# A nanobody against a Gemmatimonadota eL8/eL30/eS12/Gadd45 domain protein

The surface this nanobody comes to cover takes in a short loop, parts of two strands and a stretch of helix, with charged and nonpolar side chains close together. It belongs to a ribosomal protein eL8/eL30/eS12/Gadd45 domain-containing protein from a Gemmatimonadota bacterium. Nothing here was measured: every structure and outcome comes from a predictive model.

Target sequence, possibly a single domain: MSPRNRRADALRILGLARRAGALLLGTGAVRTGLRDGKVELVLLAEDAAPAQADKIERLLRHGEVPVRHFGRRAELGAAVGGPPYTAVGVTQDGFAVRLLRELDESAGPHAGEPRALEDDQTYAG

Starting nanobody: QVQLVESGGGLVQAEGSLRLSCLVSGDVSGIVFMGWYRQAPGKQREFVARIDSSGSTAYADSVRGRFTISKDNSKKTLYLQMGSLQPEDTAVYYCRLMYDGAYWGQGTQVTVSS

Here is the predicted structure of the unmutated complex.
């Protein structure tokens, strides 16, 4: 059984999504994609400057597109083979689902959520 | 096979109410999102409401305060309670499920007469 490092697994899925052409990288591309309705999930870096995060979050106030705070800018950059990114947009539903499951199930200190009861609340039946 | 069965659409007078239902059939565990979208004639499909696995909800500004999304996990059913309906709410309403990808219902017509 593979080690359960969901942070590393999420970063690996992000790399796969990059190679599949399923990402918008950086605040500008993500904002454009949100306005065009192309984004299924936004990842905001945990160390994003508040002003940059606010620009994305204002477009997300409708709640149409889920957002998760995940990864330092350097980690997001390394996962996709690029510079540090404040924001990454996921444009394909399959990758968005996989990432959300990793991020929501990990419940670790870096995921920011208390654990466990989400699995009982997921539409498991 | 995952299937979405919508019901509850129909004709209603302005200021009236309707409740849409979406029954999820098939073996689904770990649904990520469920939501409602709508498409008016000549327009693109637009977001209406979403509920995620934590129970957090989101609404389009045009329906906030008038529509309520909810779910009943034991019945595998998603609901949209629509109140204070206006002619602008006339559309085909689609249930959407995010599970191992996106699934869509066939839609149910809601018509609001003035």
């Amino acid at each position: 059984m593979s080690p359960r490092n969901r942070r590393a697994d999420a970063l690996r899925i992000l790399g796969l999504a990059r190679r599949a052409g399923a990402l918008l990288l950086g605040t500008g591309a993500v904002r454009t994609g949100l306005r065009d309705g192309k984004v299924e999930l936004v990842l905001l870096a945990e160390d994003a400057a508040p002003a940059q995060a606010d620009k994305i979050e204002r477009l997300l106030r409708h709640g149409e597109v889920p957002v998760r705070h995940f990864g330092r800018r350097a980690e997001l950059g390394a996962a996709v083979g690029g510079p540090p990114y404040t924001a990454v947009g996921v444009t394909q539903d399959g990758f968005a689902v996989r990432l959300l499951r990793e991020l929501d199930e990990s419940a670790g200190p870096h995921a920011g959520e208390p654990r466990a009861l989400e699995d009982d609340q997921t539409y498991a039946g | 096979q995952v299937q979405l069965v919508e019901s509850g659409g129909g004709l209603v007078q302005a200021e009236g109410s309707l409740r849409l239902s979406c029954l999820v059939s098939g073996d689904v565990s770990g649904i990520v999102f469920m939501g409602w979208y709508r498409q008016a004639p000549g327009k693109q499909r637009e977001f209406v409401a979403r509920i995620d696995s934590s129970g957090s909800t989101a609404y389009a500004d045009s329906v906030r305060g008038r529509f309520t999304i909810s779910k009943d996990n034991s019945k595998k059913t998603l609901y949209l309670q629509m109140g204070s309906l206006q002619p602008e709410d006339t559309a085909v309403y689609y249930c959407r499920l995010m599970y191992d990808g996106a699934y869509w219902g066939q839609g149910t017509q809601v018509t609001v007469s003035s």

Numbering is sequential along each chain, with no antibody scheme. Every substitution is made in the binder and compared with the running best, initially the starting nanobody.

## Round 1: Asp52 to Val

The starting design has no reliable pose, so Asp52 in CDR2 has no known partner. Does changing it to Val affect binding?

It seems to: predicted binding weakens, and the start remains the running best. The variant also lacks a reliable pose, so contacts cannot explain the loss.

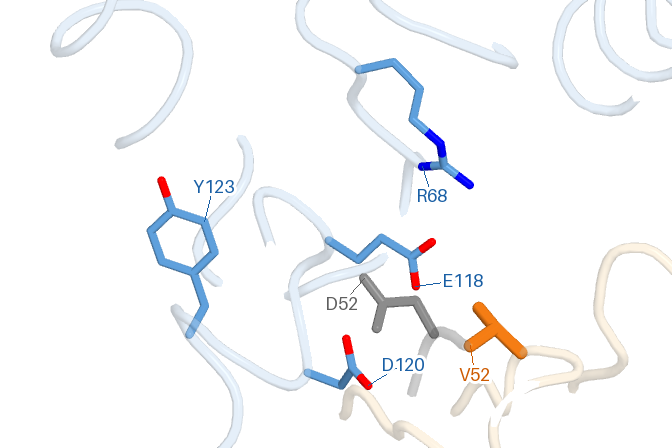
Asp52 to Val with target Arg68, Glu118, Asp120 and Tyr123, showing the old side chain in gray, the new one in orange and target residues in blue. Only one of the repeated predictions is pictured each time, with dashes for its possible hydrogen bonds; the text follows the consensus of the predictions, so the two can differ.

## Round 2: Gly101 to Arg

The binder's Gly101, in CDR3, likewise has no known contacts. Would ordering the Arg variant give a better binder?

Yes, by prediction, and it becomes the running best. A credible pose emerges, with the new Arg grazing target Asp93 and Val97. Its positive charge may suit the nearby acid, though no salt bridge appears, and replacing Gly may steady the loop.

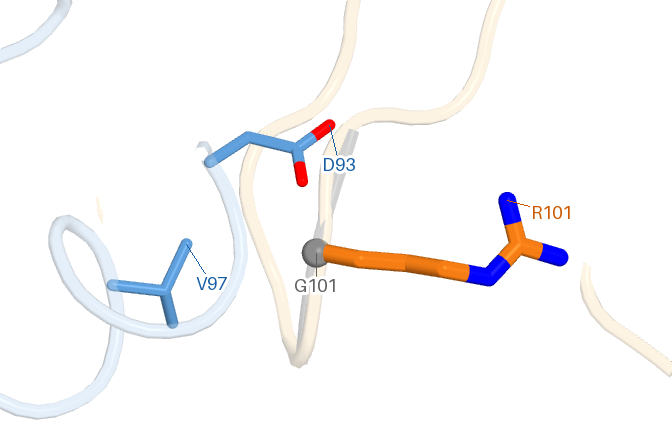
Gly101 to Arg, with target Asp93 and Val97.

## Round 3: Ala58 to Met

Ala58 in CDR2 rests against Gly63 in the target's loop. Does Met sacrifice binding strength?

Yes, predicted strength drops, and Ala stays. The model can no longer place the binder with confidence. A long, flexible chain may sit poorly against the exposed backbone of a glycine.

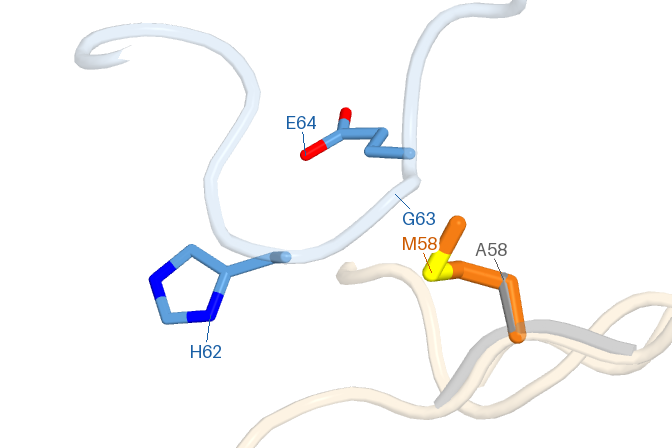
Ala58 to Met, with target His62, Gly63 and Glu64.

## Round 4: Arg101 to Trp

The binder's Arg101 lightly brushes target Asp93 and Val97. Which direction does binding move with Trp?

Sharply downward in the prediction, so Arg is kept. The pose becomes uncertain. Trp removes the charge and adds a rigid double ring, which the edge of this helix may not accommodate.

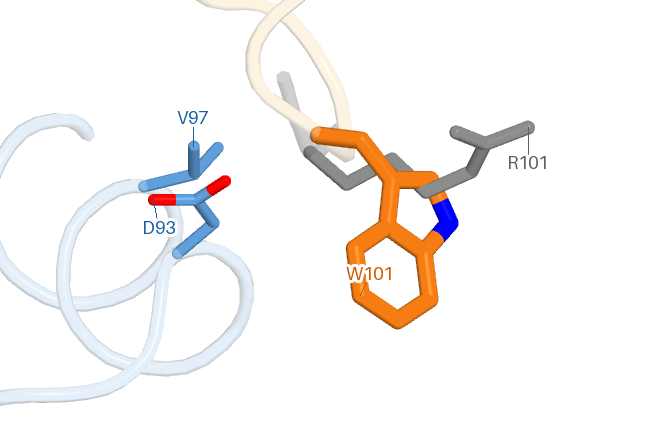
Arg101 to Trp, with target Asp93 and Val97.

## Round 5: Ala58 to Tyr

Ala58 still lies against target Gly63. Does Tyr in its place affect binding?

It seems to: modelled binding improves, and Tyr58 joins the running best. The pose shifts, with Gly63 still the partner. Since Met fares worse, added bulk is an unlikely explanation; a flat ring may lie well across the glycine backbone.

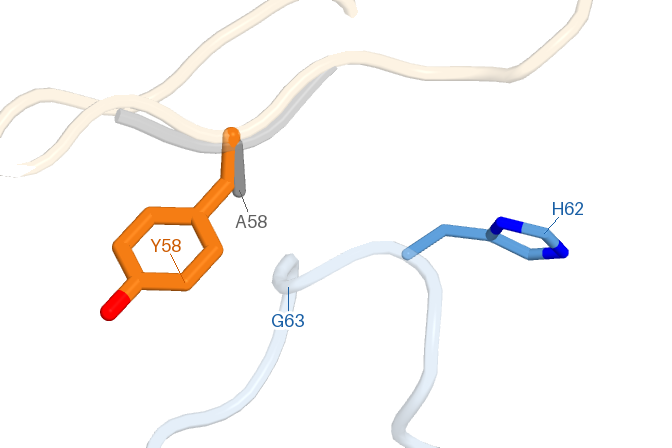
Ala58 to Tyr, with target His62 and Gly63.

## Round 6: Tyr99 to Asp

Tyr99 in CDR3 makes a backbone hydrogen bond to the target's Arg101. Would the Asp variant be a better binder to order?

No, it is predicted to be far worse, and Tyr stays. In a shifted pose, Asp keeps the hydrogen bond and adds a salt bridge to that arginine, so the contacts do not explain the loss. The ring may support CDR3, or the new charge may be costly to strip of water.

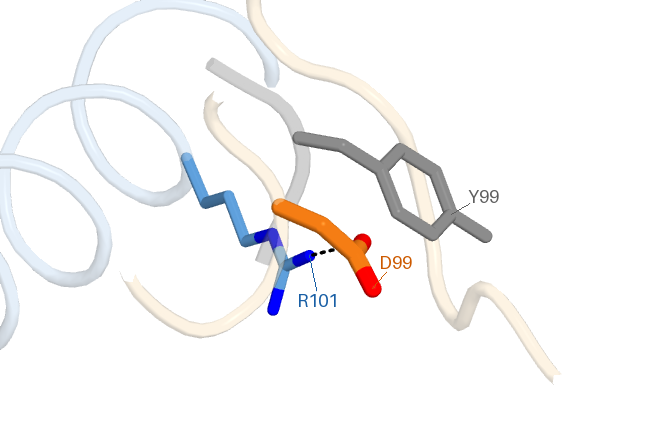
Tyr99 to Asp, with target Arg101.

## Round 7: Arg50 to Tyr

Arg50 in CDR2 hydrogen-bonds to the backbone of target Gly63. Does Tyr cost binding strength?

Yes, the computed loss is large, and Arg is retained. No dependable pose remains. Arg offers hydrogen-bond donors on a long, flexible stem, and a stiff ring probably cannot reach the loop backbone in the same way.

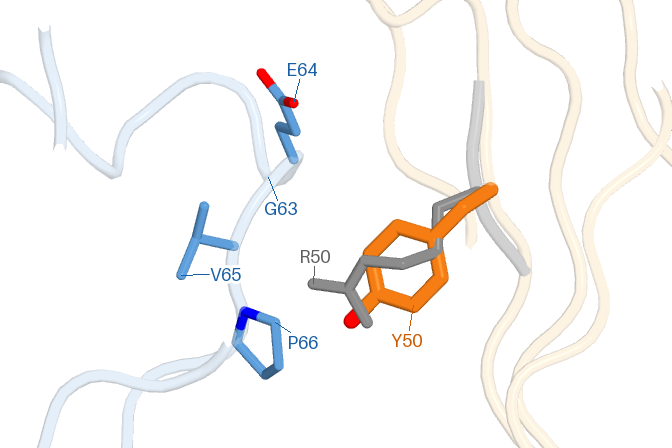
Arg50 to Tyr, with target Gly63, Glu64, Val65 and Pro66.

## Round 8: Phe33 to Leu

Phe33 in CDR1 packs against target Pro66. Which way does binding move with Leu?

Nowhere; predicted binding stays about flat, and Phe remains. As the pose shifts, Leu leaves Pro66 and just reaches target Leu100, while the binder's Arg50 gains a hydrogen bond to the backbone of target Glu64. Loss and gain may cancel.

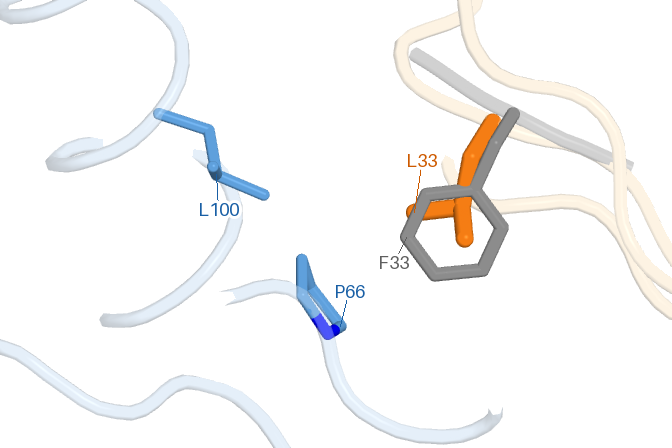
Phe33 to Leu, with target Pro66 and Leu100.

## Round 9: Asp52 to Glu

In the current pose, Asp52 has no lasting contact with the target. Does lengthening it to Glu affect binding?

It seems to: predicted binding strengthens, and Glu52 is carried forward. It forms a salt bridge with Arg68 on a target strand, and the shifted pose brings the binder's Phe33 against target Leu100. The extra methylene probably lets the acid reach its partner.

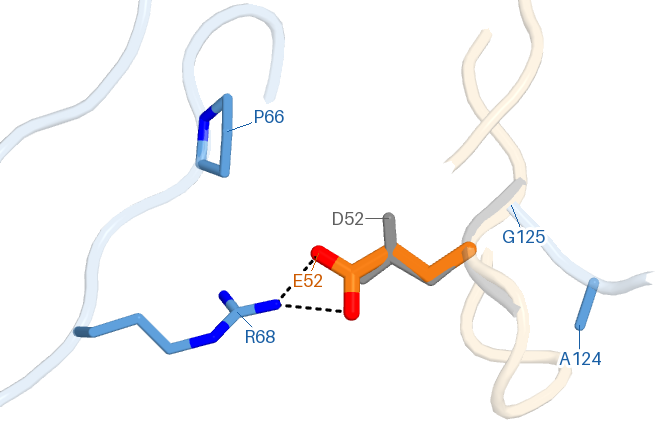
Asp52 to Glu, with target Pro66, Arg68, Ala124 and Gly125.

## Round 10: Gly30 to Asn

Gly30 in CDR1 hydrogen-bonds through its backbone to target Arg101. Would ordering Asn here give a better binder?

No, the model predicts an equivalent one, so Gly stays. Asn makes the same bond, which needs no particular side chain.

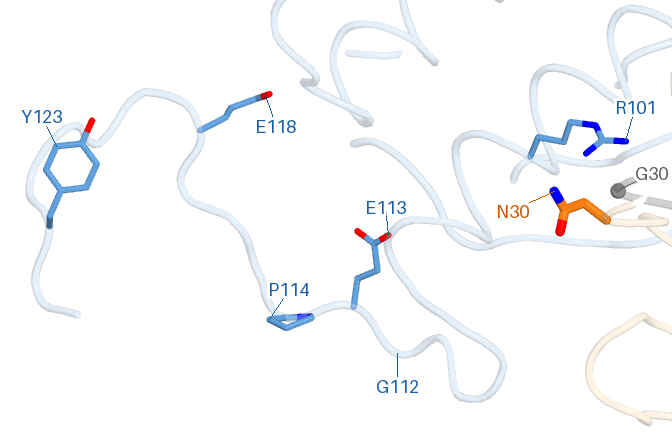
Gly30 to Asn, with target Arg101, Gly112, Glu113 and Pro114.

## Round 11: Gly30 to Gln

Gly30 still holds its backbone bond to target Arg101. Does the longer amide Gln sacrifice strength?

No, predicted strength is roughly preserved, and the running best is unchanged. The bond survives a shift in pose, and the side chain appears to find nothing further to hold.

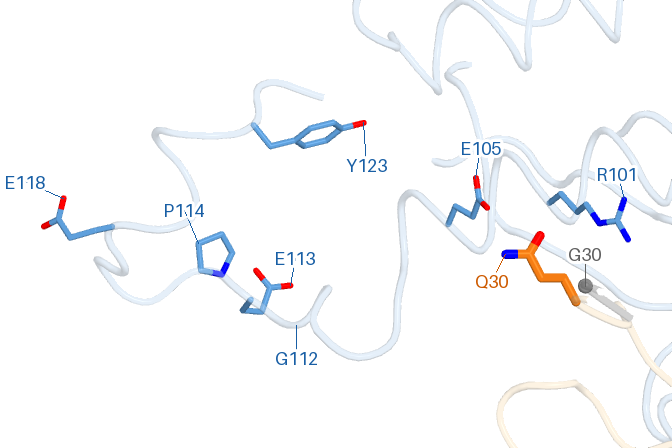
Gly30 to Gln, with target Arg101, Glu105 and Glu113.

## Round 12: Arg50 to Lys

Arg50 now hydrogen-bonds to the backbone of target Gly63 and Glu64 and lies against Pro66. In which direction does Lys move binding?

Downward, according to the model, so Arg stays. Lys keeps the hydrogen bonds but loses Pro66. In the shifted pose, binder Phe47 meets target His62, but binder Val32 leaves target Arg101 and binder Phe33 leaves target Pro66 and Leu100. Charge alone seems insufficient; Arg's flat guanidinium group may seat the neighboring residues as well.

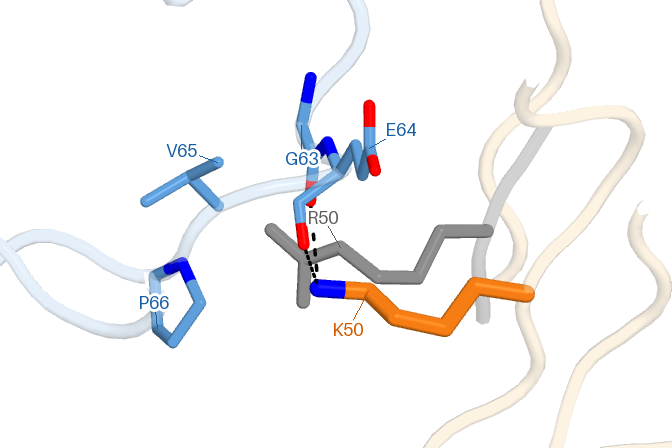
Arg50 to Lys, with target Gly63, Glu64, Val65 and Pro66.

## Round 13: Ile51 to Val

Ile51 in CDR2 has no consistent target contact. Does shortening it to Val affect binding?

It doesn't appear to in the prediction, and Ile is kept. Val has no steady partner either. This position usually faces a nanobody's core, where such a similar residue may serve equally well.

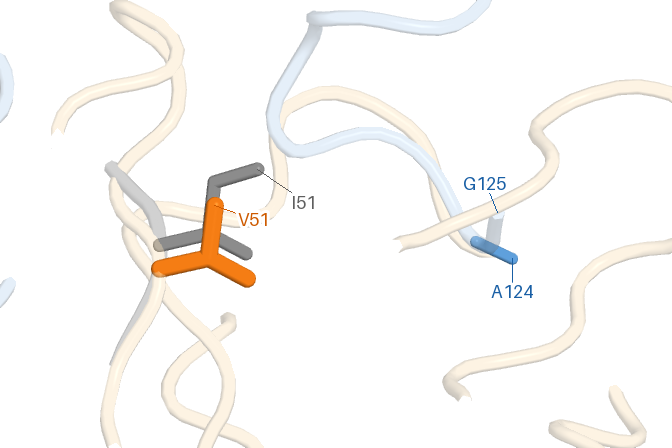
Ile51 to Val, with target Ala124 and Gly125.

## Round 14: Glu52 to Pro

Glu52 forms the salt bridge with target Arg68. Would the Pro variant be a better one to order?

No, it is expected to bind far worse, and Glu remains. The pose is no longer well defined. Pro removes the charge and may distort CDR2. Together with the Val result, this suggests that the position prefers an acid.

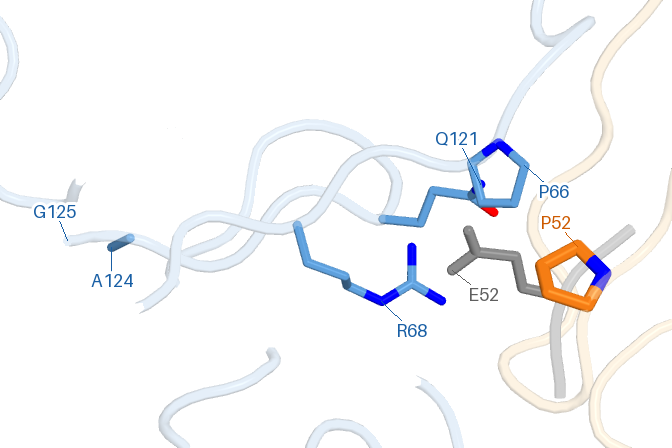
Glu52 to Pro, with target Pro66, Arg68 and Gln121.

## Round 15: Val32 to Gln

Val32 in CDR1 sits against Leu100 and Arg101 on the target's helix. Does Gln give up binding strength?

Yes, modelled strength falls, and Val stays. The pose shifts, but Gln touches the same residues, so the contacts give no clear reason. A polar amide may suit the leucine less well than compact, nonpolar Val does.

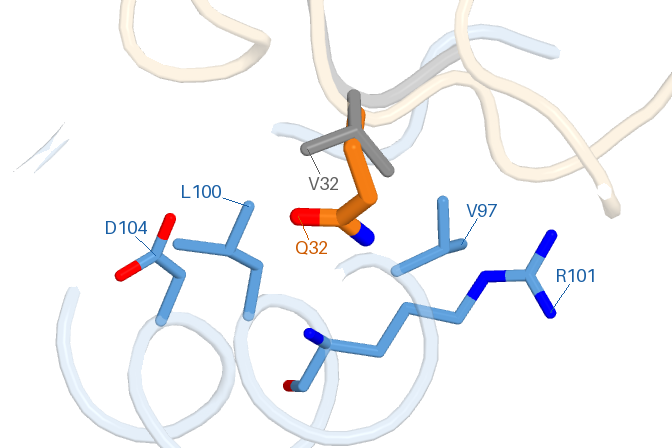
Val32 to Gln, with target Val97, Leu100, Arg101 and Asp104.

## Round 16: Tyr58 to His

Tyr58 packs against target Gly63. Where does binding go with His?

Predicted binding goes down, and Tyr is retained. The pose shifts and His only skims Gly63. Its smaller, more polar ring probably covers the loop less well.

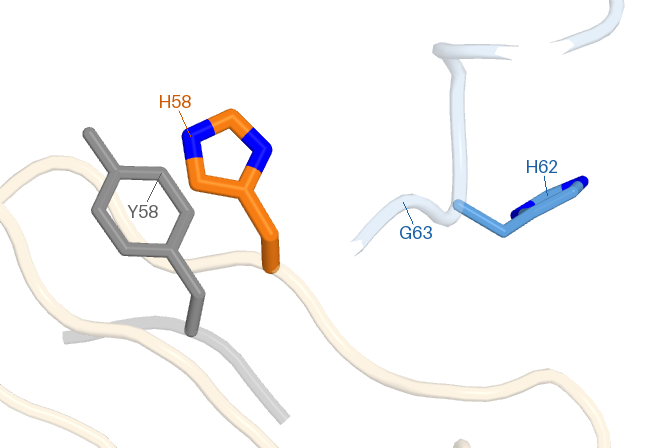
Tyr58 to His, with target His62 and Gly63.

## Round 17: Phe33 to Met

Phe33 now contacts both Pro66 and Leu100 of the target. Does Met affect binding?

It seems to: computed binding improves, and Met33 enters the running best. In a shifted pose it keeps Pro66 but lets go of Leu100, and binder Tyr37 loses its contact with target Glu64. These losses do not explain the gain. A flexible chain may fit the proline more comfortably than Phe or branched Leu does.

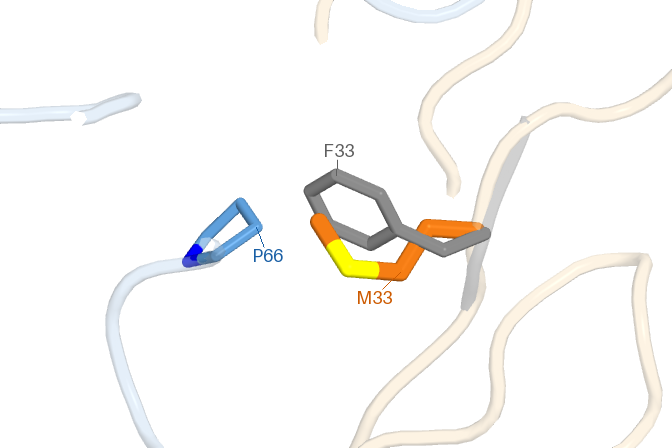
Phe33 to Met, with target Pro66.

## Round 18: Tyr58 to Ile

Tyr58 continues to cover target Gly63. Would ordering Ile give a better binder?

No, a worse one by prediction, so Tyr stays. Ile still contacts Gly63, in a shifted pose. Taken with Ala, Met and His, this suggests that the loop favors a broad, flat ring.

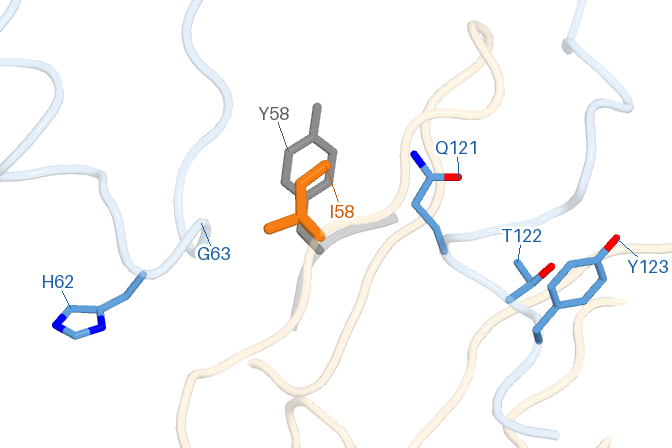
Tyr58 to Ile, with target His62 and Gly63.

## Round 19: Gly30 to Asn

With Met33 now in the binder, Gly30 keeps its backbone bond to target Arg101. Does Asn sacrifice strength in this setting?

No, predicted strength is about the same, and Gly remains. The pose shifts, and Asn retains the bond while also hydrogen-bonding to and packing against target His110. These additions bring no clear benefit, perhaps because that part of the target is mobile.

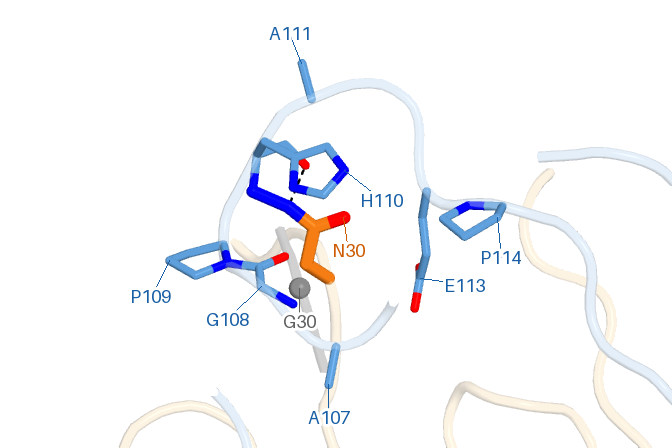
Gly30 to Asn, with target Pro109, His110 and Ala111.

## The final design

The overall best is the design from round 17, carrying Phe33 to Met, Asp52 to Glu, Ala58 to Tyr and Gly101 to Arg. It is predicted to bind far better than the start, with a confidently modelled interface.

Final sequence: QVQLVESGGGLVQAEGSLRLSCLVSGDVSGIVMMGWYRQAPGKQREFVARIESSGSTYYADSVRGRFTISKDNSKKTLYLQMGSLQPEDTAVYYCRLMYDRAYWGQGTQVTVSS

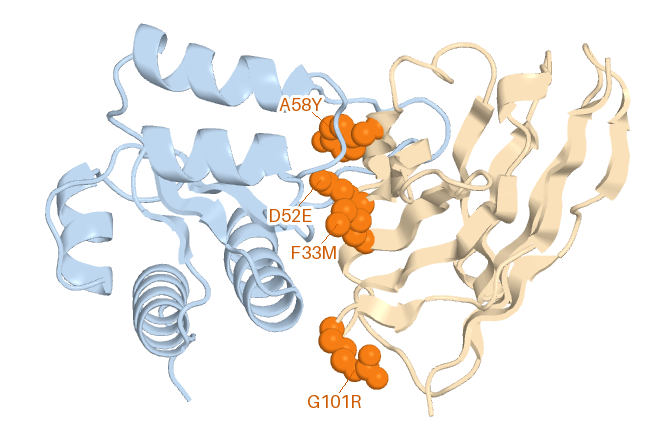
The final complex, with the target in pale blue, the binder in pale orange and side chains that differ from the start as orange spheres.

## What this target wants from a binder

Along the target's loop from Gly63 to Pro66, the predictions favor Arg at binder position 50 to bond with the backbone, Tyr at 58 to cover Gly63, and Met at 33 against Pro66. On the neighboring strand, target Arg68 is best served by an acid with the reach of Glu at binder position 52.

At the target's helix, the predictions favor nonpolar Val at binder position 32, against Leu100 and Arg101. Binder positions 30 and 99 bond to that arginine through their backbones; 30 tolerates Gly, Asn or Gln, while 99 prefers Tyr to Asp. Arg is favored at binder position 101, although it holds no steady contact in the final model.

Other modelled contacts go untested. Binder Phe47 lies against target Gly63 and Glu64, and binder Asp61 pairs with target Arg61 and His62. In CDR3, Arg96 bridges to target Glu40, Met98 rests on target Asp93 and Val97, and Ala102 also engages Asp93.

The predictions argue most strongly against Tyr at binder position 50, Pro at 52, Asp at 99 and Trp at 101. They also disfavor Gln at 32, Lys at 50, Val at 52, and Met, His or Ile at 58. An added contact, even a salt bridge, is not by itself a reason to expect tighter binding.